Replacing side chains in an antibody Fv directed at a PIN domain nuclease

The target was a PIN domain nuclease from Verrucomicrobiota, possibly just one domain of the full protein. The site lay mainly on helices and loops near its N-terminus, where charged and hydrophobic side chains sit close together. All structures and effects on binding here came from computation, not experiment.

Target sequence: MNLLLDSNTVVWFLEGAPALSDKAANLIESLESRSMVSSVTPWELAVKTGLGKIRLPYRLDEEFDSALESMGFELIPLSRSALERTARLPGHHRDPFDRLLVAEAIEHGATLISPNEVFDHYGVKRVW

Starting Fv: VH: EVQLQESGPSLVKPSQTLSLTCSVTGVSVTYFRRNWIRKFPGNKFEYMGYIRSERNAYYNPSLKSRISFTRDTSKNQFYLKLNSVTTEDTATYYCAIREFDIWGAGTTVTVSS VL: DVVMTQSPVSLPVSLGDQASISCRSSQSLLDDLGNNALHWFLQKPGQSPKLLIYKASNRASGVPDRFSGSGSGTDFTFKISRVEAEDLGVYFCFQDLQNPNTFGGGTKLEIK

Computed backbone of the complex, before any changes:
């Protein structure tokens, strides 16, 4: 099963946070799961850190990439087809990171792992 | 190569606390569910629970008042403590990761006076 | 707790025979993603358990194709198409849908 993790899911998984639902955690940990992380997720985290909205105990450089690799998570490259798809998405919300995540989920046939119910409006499968 | 190894006492007296260590090599387990399982004489397994972090753990209700899990991420280890043991806690204790794909070799603990 | 009932308790075979083991759960192990949270392990004497089949029918890495699993919901079957000497030991079913996770009572595969 192809999974695409939103930024909160990545952060909460790395921390073992109670905010991560058991259902999400169990699905990510499943042997058959292919967990993907958008290349824009470290950018989104950097923006939130710079705005003081989050504080991370790790660097968003090679340290972050090593943490993803140690978990078997794949940092997926941003494709031109995903960008084109983002431009044509309905206007259900305005968060540019979320809109790109929707496009990437469609591109990869992936299930979004996110508590954000707005994704349900796009016809993508979401688990939380 | 990923390996798990349990360590601790092979003999514990009734009413004492059993302390076991699971050491992991070949992979970081800091972020994943780390499980404890025991096997009683007679081929009966009991799932004891898991730890993901200090704030994210599950304890089998049959053991909840007696059991705790901790971890040391810098050593890539996780730990089991079982208080107030009785002879009924005599078992082989295992740690496991990766949805039970990887198990330690097991350590047999006898509770006897 | 979800009760896992295996049968038979002991299964004597000759090498080359087909072997079949049943596992029933006291409640459905089918999750809302369409997966059966039922797994099969082998424990050989003096060894740790080895995962053979996960999610009812998927062979774990390195597991020979003579091992198979089937079933859904509450009724599951594990099969060995041709028993080899290395297959002897105790087989367990295991569910991880509900906490506490629970094991079956085991089936000892042994030579007649």
């Amino acid at each position: 099963m192809n999974l695409l993790l939103d930024s909160n899911t990545v952060v909460w998984f790395l921390e073992g946070a109670p905010a991560l639902s058991d259902k999400a955690a169990n699905l990510i940990e499943s042997l058959e799961s292919r967990s993907m992380v958008s290349s824009v997720t470290p950018w989104e985290l950097a923006v939130k850190t710079g705005l003081g909205k989050i504080r991370l105990p790790y660097r968003l450089d090679e340290e972050f990439d090593s943490a993803l690799e140690s978990m078997g998570f794949e940092l997926i490259p941003l494709s031109r087809s995903a960008l084109e798809r983002t431009a044509r998405l309905p206007g259900h919300h305005r968060d540019p990171f979320d809109r790109l995540l929707v496009a990437e989920a469609i591109e990869h046939g992936a299930t979004l792992i996110s508590p954000n119910e707005v994704f349900d409006h796009y016809g993508v499968k979401r688990v939380w | 190569e990923v390996q798990l190894q349990e360590s601790g006492p092979s003999l514990v007296k009734p009413s004492q606390t059993l302390s076991l260590t699971c050491s992991v090599t070949g992979v970081s387990v800091t972020y994943f569910r780390r499980n404890w399982i025991r096997k009683f004489p007679g081929n009966k397994f009991e799932y004891m629970g898991y730890i993901r972090s200090e704030r994210n753990a599950y304890y089998n209700p049959s053991l909840k008042s007696r059991i705790s899990f901790t971890r040391d991420t810098s050593k890539n280890q996780f730990y089991l403590k079982l208080n107030s043991v009785t002879t009924e806690d005599t078992a082989t204790y295992y740690c496991a990761i990766r949805e039970f794909d990887i198990w330690g070799a097991g350590t047999t603990v006898t509770v006897s006076s | 707790d979800v009760v896992m009932t295996q049968s038979p308790v002991s299964l004597p075979v000759s090498l080359g025979d087909q072997a079949s083991i049943s596992c029933r759960s006291s409640q459905s192990l089918l999750d809302d993603l369409g997966n059966n949270a039922l797994h099969w392990f082998l424990q050989k004497p003096g060894q740790s358990p080895k995962l053979l089949i996960y999610k009812a029918s998927n062979r774990a890495s390195g597991v020979p194709d003579r091992f198979s699993g089937s079933g859904s919901g509450t009724d599951f079957t594990f099969k060995i198409s041709r028993v080899e000497a290395e297959d002897l030991g105790v087989y367990f079913c295991f569910q991880d849908l509900q906490n506490p996770n629970t094991f079956g009572g085991g089936t000892k595969l042994e030579i007649k």

Numbering runs sequentially along each chain and follows no antibody scheme. Each mutant was made from the running best and compared with it.

The first mutant changed R to S at heavy position 52 and D to N at light position 32. Heavy R52, in CDR-H2, formed salt bridges with target D22 and E29 and a hydrogen bond to N26, while light D32, in CDR-L1, paired with target K23. Predicted engagement with the target faded sharply. The mutant could not be placed reliably, plausibly because both replacements removed a complementary charge.

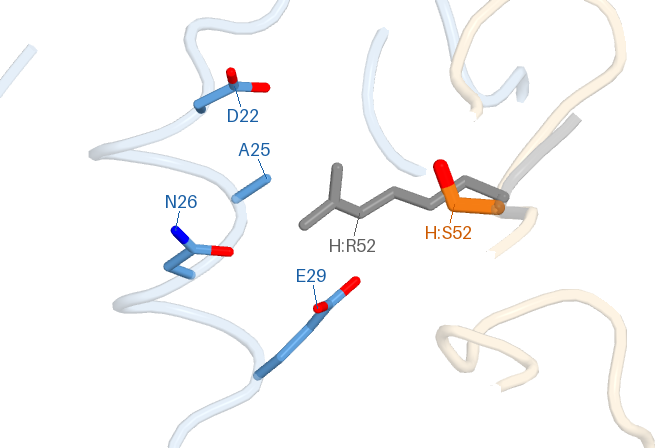
R to S at heavy 52, overlaid on the earlier pose by target D22, A25, N26 and E29, with old side chains gray, new ones orange and target residues blue. In every panel, a dashed line is a polar contact in that particular model; the text goes by what most predictions agree on, which may be fewer bonds.

Next came T to N at heavy 30 and F to W at heavy 32, both in CDR-H1. T30 had no stable contact, and F32 rested against target F13, E29 and M71. This mutant was predicted to bind about as strongly as the running best, and was not kept. N30 grazed target L14 and W32 retained only M71, so the larger ring seemed to add nothing useful.

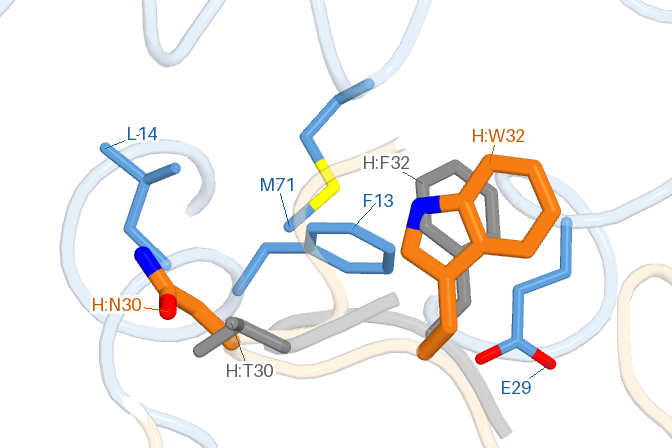
T to N at heavy 30 and F to W at heavy 32, with target F13, L14, E29 and M71.

S to A at heavy 28 was paired with Y to W at light 54. The serine brushed target S70, and the framework tyrosine lay against target L31 and E32. The mutant was expected to lose much of its affinity. No dependable binding mode emerged. Tryptophan may have fitted poorly in the tyrosine's place, though the serine replacement could also have contributed.

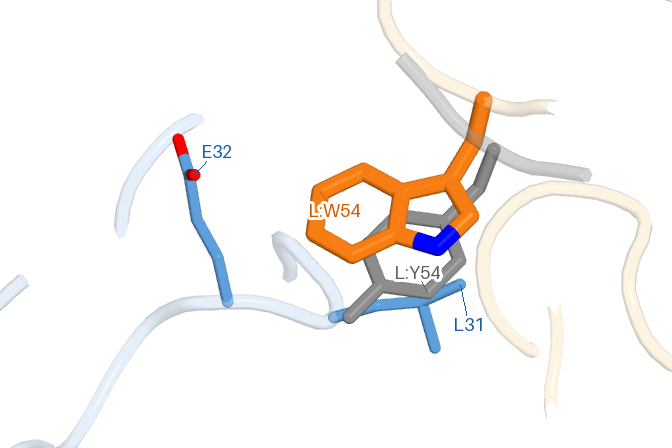
Y to W at light 54, with target L31 and E32.

Another mutant changed R to L at heavy 52 and R to E at heavy 55. The former held target D22, N26 and E29, and the latter leaned on target P18. With these replacements, the model had the Fv binding far worse, in an uncertain position. Leucine cannot form salt bridges, and glutamate probably made the loop less suited to an acidic patch.

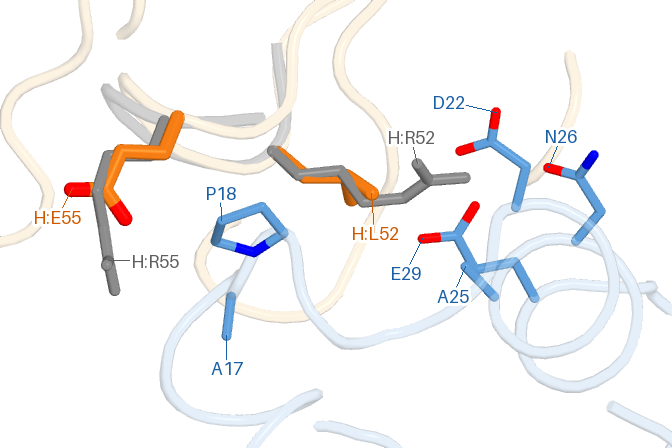
R to L at heavy 52 and R to E at heavy 55, overlaid on the earlier pose near target P18, D22, N26 and E29.

Also in CDR-H2, Y to A at heavy 50 came with S to T at heavy 53. Y50 only just reached target D22, while S53 sat against target G16 and hydrogen-bonded to its backbone. The modelled association deteriorated badly, leaving no trustworthy pose. Threonine's extra methyl may have crowded the target backbone, or losing the ring may have left the loop unsupported.

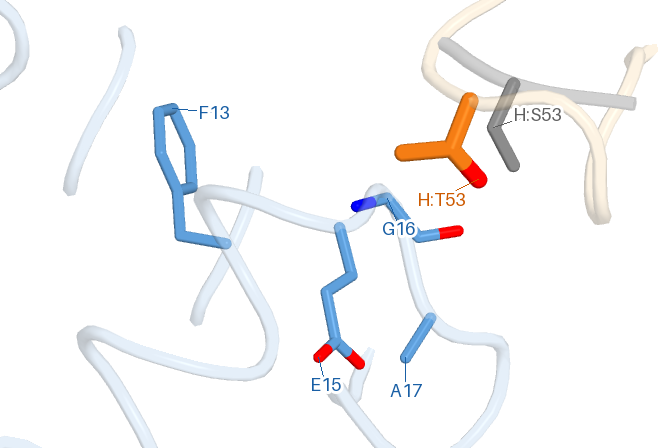
S to T at heavy 53, overlaid on the earlier pose by target F13, E15, G16 and A17.

R to K at heavy 33 was then combined with R to N at heavy 52. Both arginines bonded to target N26 and E29, with R52 also reaching D22. A great deal of predicted affinity was lost, and the placement was again unresolved. Like serine and leucine, asparagine lacks the charge and reach that position 52 apparently needed.

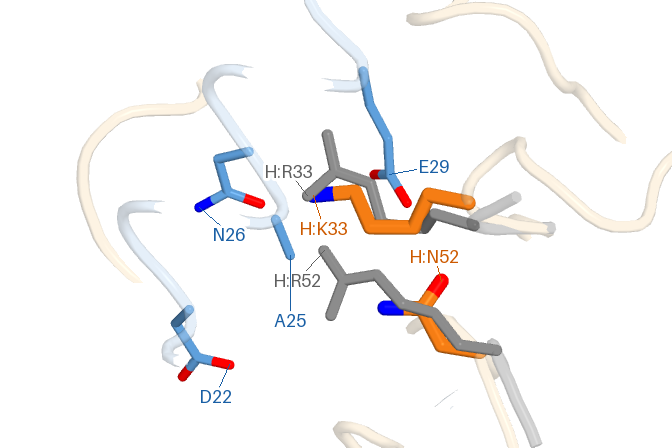
R to K at heavy 33 and R to N at heavy 52, overlaid on the earlier pose by target D22, N26 and E29.

On the light chain, D to G at position 32 and Y to A at position 54 altered the partners of target K23 and of target L31 and E32, respectively. Computed engagement fell steeply. There was no reliable complex to inspect, but removing both a salt bridge and a broad aromatic surface was a likely cause.

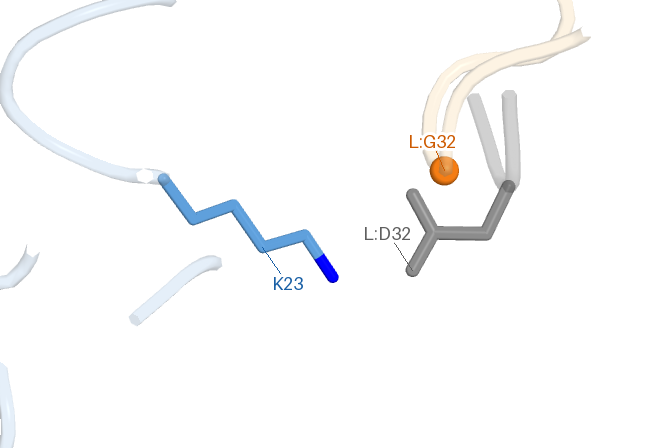
D to G at light 32, overlaid on the earlier pose beside target K23.

E to A at heavy 99, in CDR-H3, was tested alone. The glutamate touched target S30 and L31 and hydrogen-bonded to the L31 backbone. The mutant was predicted to bind more strongly and became the running best. A99 still touched L31, while new hydrogen bonds linked heavy Y50 to target D22 and heavy N56 to the backbone of target A17. Alanine probably avoided the cost of burying a carboxylate beside a leucine, near the acidic target E29.

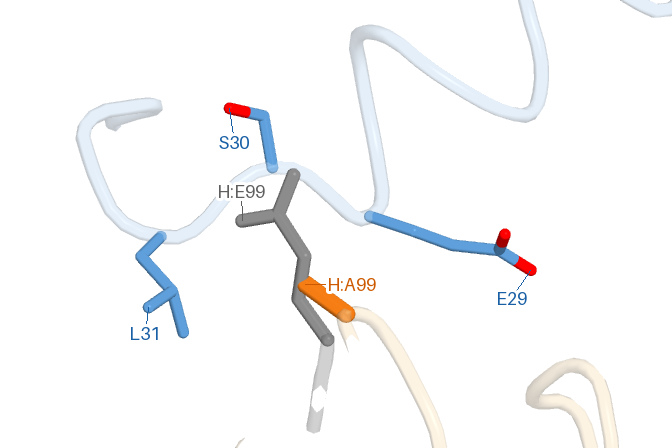
E to A at heavy 99, with target E29, S30 and L31.

With A99 in place, the next replacements were F to I at heavy 32 and L to M at light 33. The phenylalanine contacted target F13, E29 and M71, and the leucine target L27 and V127. The mutant was expected to lose affinity and was dropped. I32 kept only M71, and M33 left L27 for target M1 and K125 while retaining V127. Heavy R33 also lost its salt bridge and backbone hydrogen bond to target E29, suggesting a looser fit along that helix.

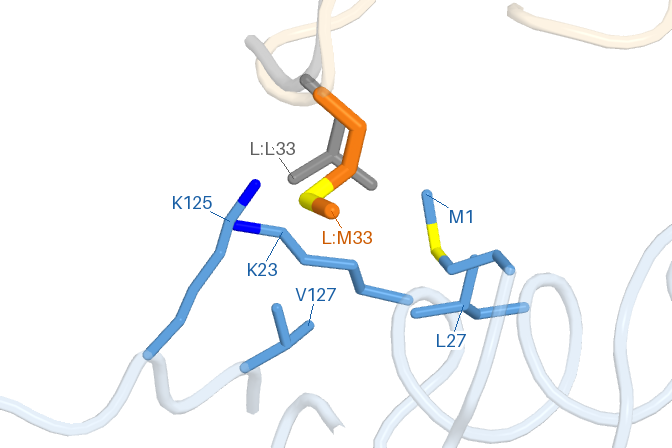
L to M at light 33, with target M1, L27, K125 and V127.

T to N at heavy 30 returned, alongside R to K at heavy 33. The threonine still had no lasting contact, and the arginine had hydrogen bonds to target N26 and E29 plus a salt bridge to E29. Predicted binding was better, and both replacements were carried forward. N30 made no stable contact, K33 kept the hydrogen bonds without the salt bridge, and heavy Y50 and R52 let go of target D22. These contacts did not explain the gain. Tolerance of lysine here did, however, point toward position 52 as the trouble in the earlier K33 mutant.

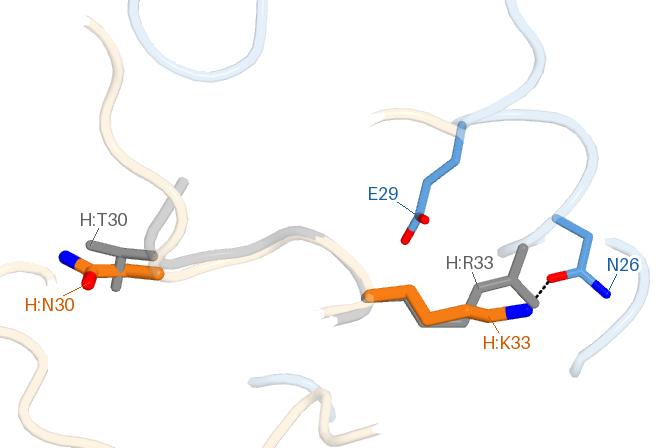
T to N at heavy 30 and R to K at heavy 33, with target N26 and E29.

On that background, F to I at heavy 32 was paired with L to V at light 33. F32 now lay against target E29 and M71, and L33 against target L27. The modelled association improved, making this the running best. I32 contacted F13 and M71 and made a backbone hydrogen bond to E29, while V33 kept L27 and added target M1 and K125. Heavy Y50 and R52 regained target D22, and R52 met A25, although it released E29 and heavy Y31 lost target L14 and M71. The compact side chains may have seated the Fv better together. Since I32 had also appeared in a weaker mutant on another background, neither replacement could take sole credit.

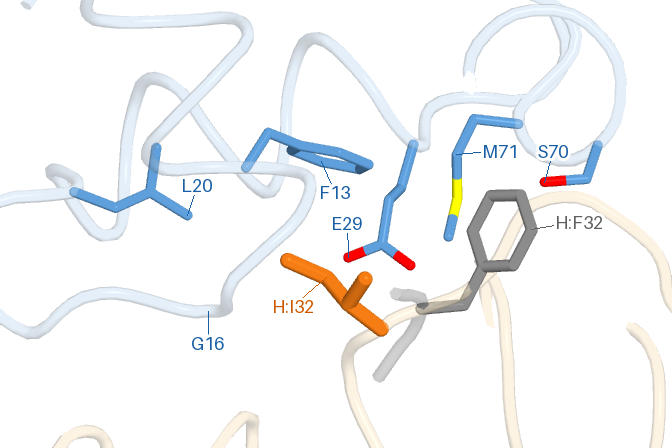
F to I at heavy 32, with target F13, E29, S70 and M71.

K to E at light 55, in CDR-L2, reversed the charge of a residue that formed a salt bridge with target E32 and a hydrogen bond to target S30. As a result, predicted affinity dropped heavily. The S30 bond survived, but E55 now sat close to E32, making repulsion the likely cause. Heavy R52 also shifted from target D22 and N26 to E29.

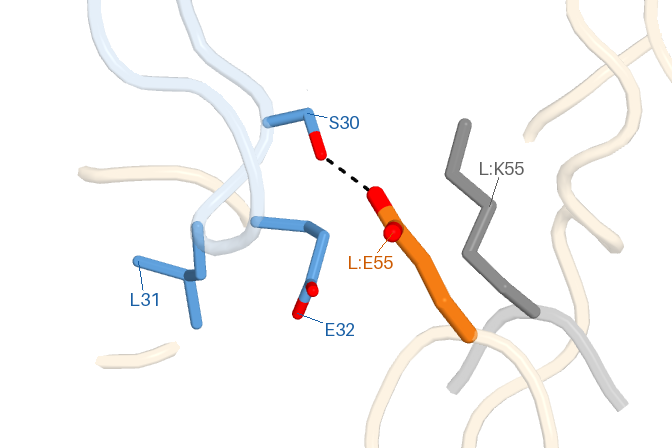
K to E at light 55, with target S30, L31 and E32.

K to H at heavy 33 came with Y to I at light 54. The lysine hydrogen-bonded to target N26 and, through the backbone, E29, while the tyrosine covered target L31 and E32. Predicted engagement weakened greatly. H33 bonded to E29 but missed N26, I54 touched only L31, and heavy I32 and Y50 lost target M71 and D22, respectively. Both new side chains were probably too short to span their predecessors' partners.

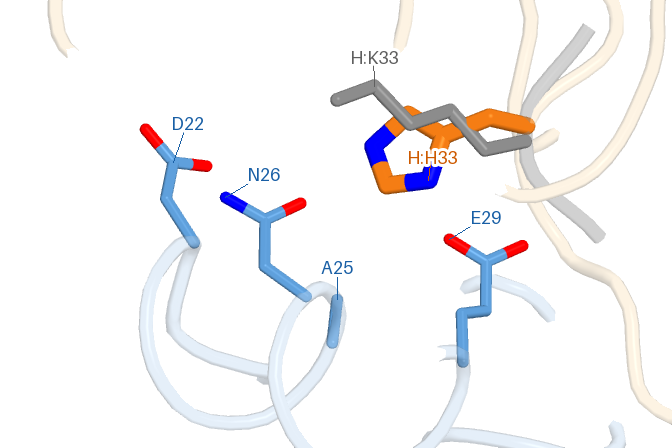
K to H at heavy 33, with target D22, A25, N26 and E29.

R to N at heavy 98 changed a CDR-H3 residue with no persistent target contact. The mutant was computed to bind far less strongly, without a well-defined pose. Direct contacts offered no explanation, although the arginine may have supported the loop or offset nearby negative charge.

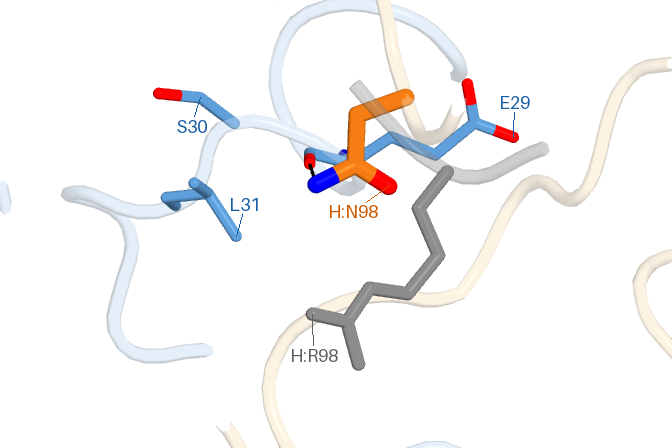
R to N at heavy 98, near target E29, S30 and L31.

R to W at heavy 55 was combined with V to Y at light 33. The arginine rested on target P18, and the valine on target M1, L27 and K125. A large loss of affinity was predicted. W55 stayed on P18, but Y33 traded all the valine's partners for target V127, suggesting that the ring did not fit that spot. The tryptophan's share remained unknown.

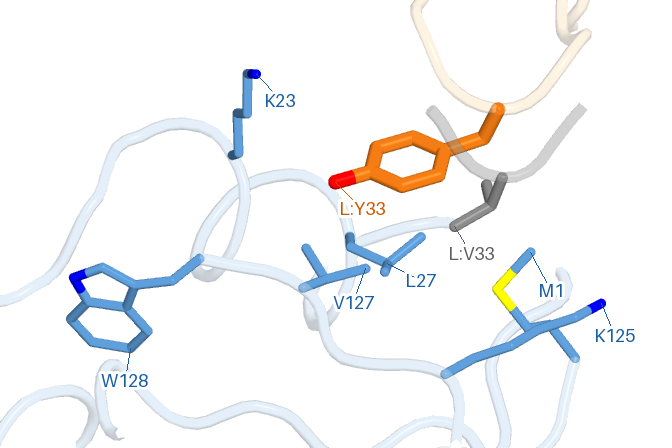
V to Y at light 33, with target M1, L27, K125 and V127.

The best design overall carried heavy N30, I32, K33 and A99 with light V33. It was predicted to bind far better than the starting Fv, with a confidently modelled interface in which heavy N30 also made a backbone hydrogen bond to target S70.

Final Fv: VH: EVQLQESGPSLVKPSQTLSLTCSVTGVSVNYIKRNWIRKFPGNKFEYMGYIRSERNAYYNPSLKSRISFTRDTSKNQFYLKLNSVTTEDTATYYCAIRAFDIWGAGTTVTVSS VL: DVVMTQSPVSLPVSLGDQASISCRSSQSLLDDVGNNALHWFLQKPGQSPKLLIYKASNRASGVPDRFSGSGSGTDFTFKISRVEAEDLGVYFCFQDLQNPNTFGGGTKLEIK

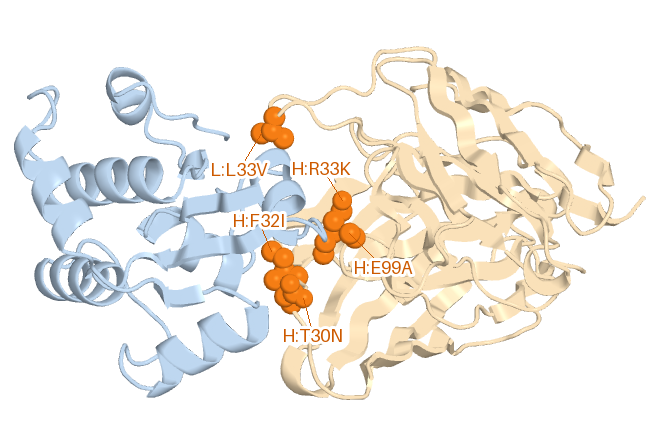
The final complex, with the target pale blue, the Fv pale orange and side chains that differ from the start as orange spheres.

For this target, the predictions favored complementary charges: arginine at heavy 52 for target D22 and N26, lysine at light 55 for target E32, and aspartate at light 32 for target K23. Heavy 33 suited a long hydrogen-bond donor such as lysine that reached target N26. Hydrophobic contacts favored alanine at heavy 99 and tyrosine at light 54 against target L31, along with the combination of isoleucine at heavy 32 against target F13 and M71 and valine at light 33 against target L27.

The models also favored keeping heavy Y50, S53 and R98. They argued against acidic residues at heavy 99 or light 55, uncharged ones at heavy 52, and longer or bulkier ones at light 33. Apart from heavy 98 and 99 and light 55, these preferences came from paired replacements and were correspondingly less certain.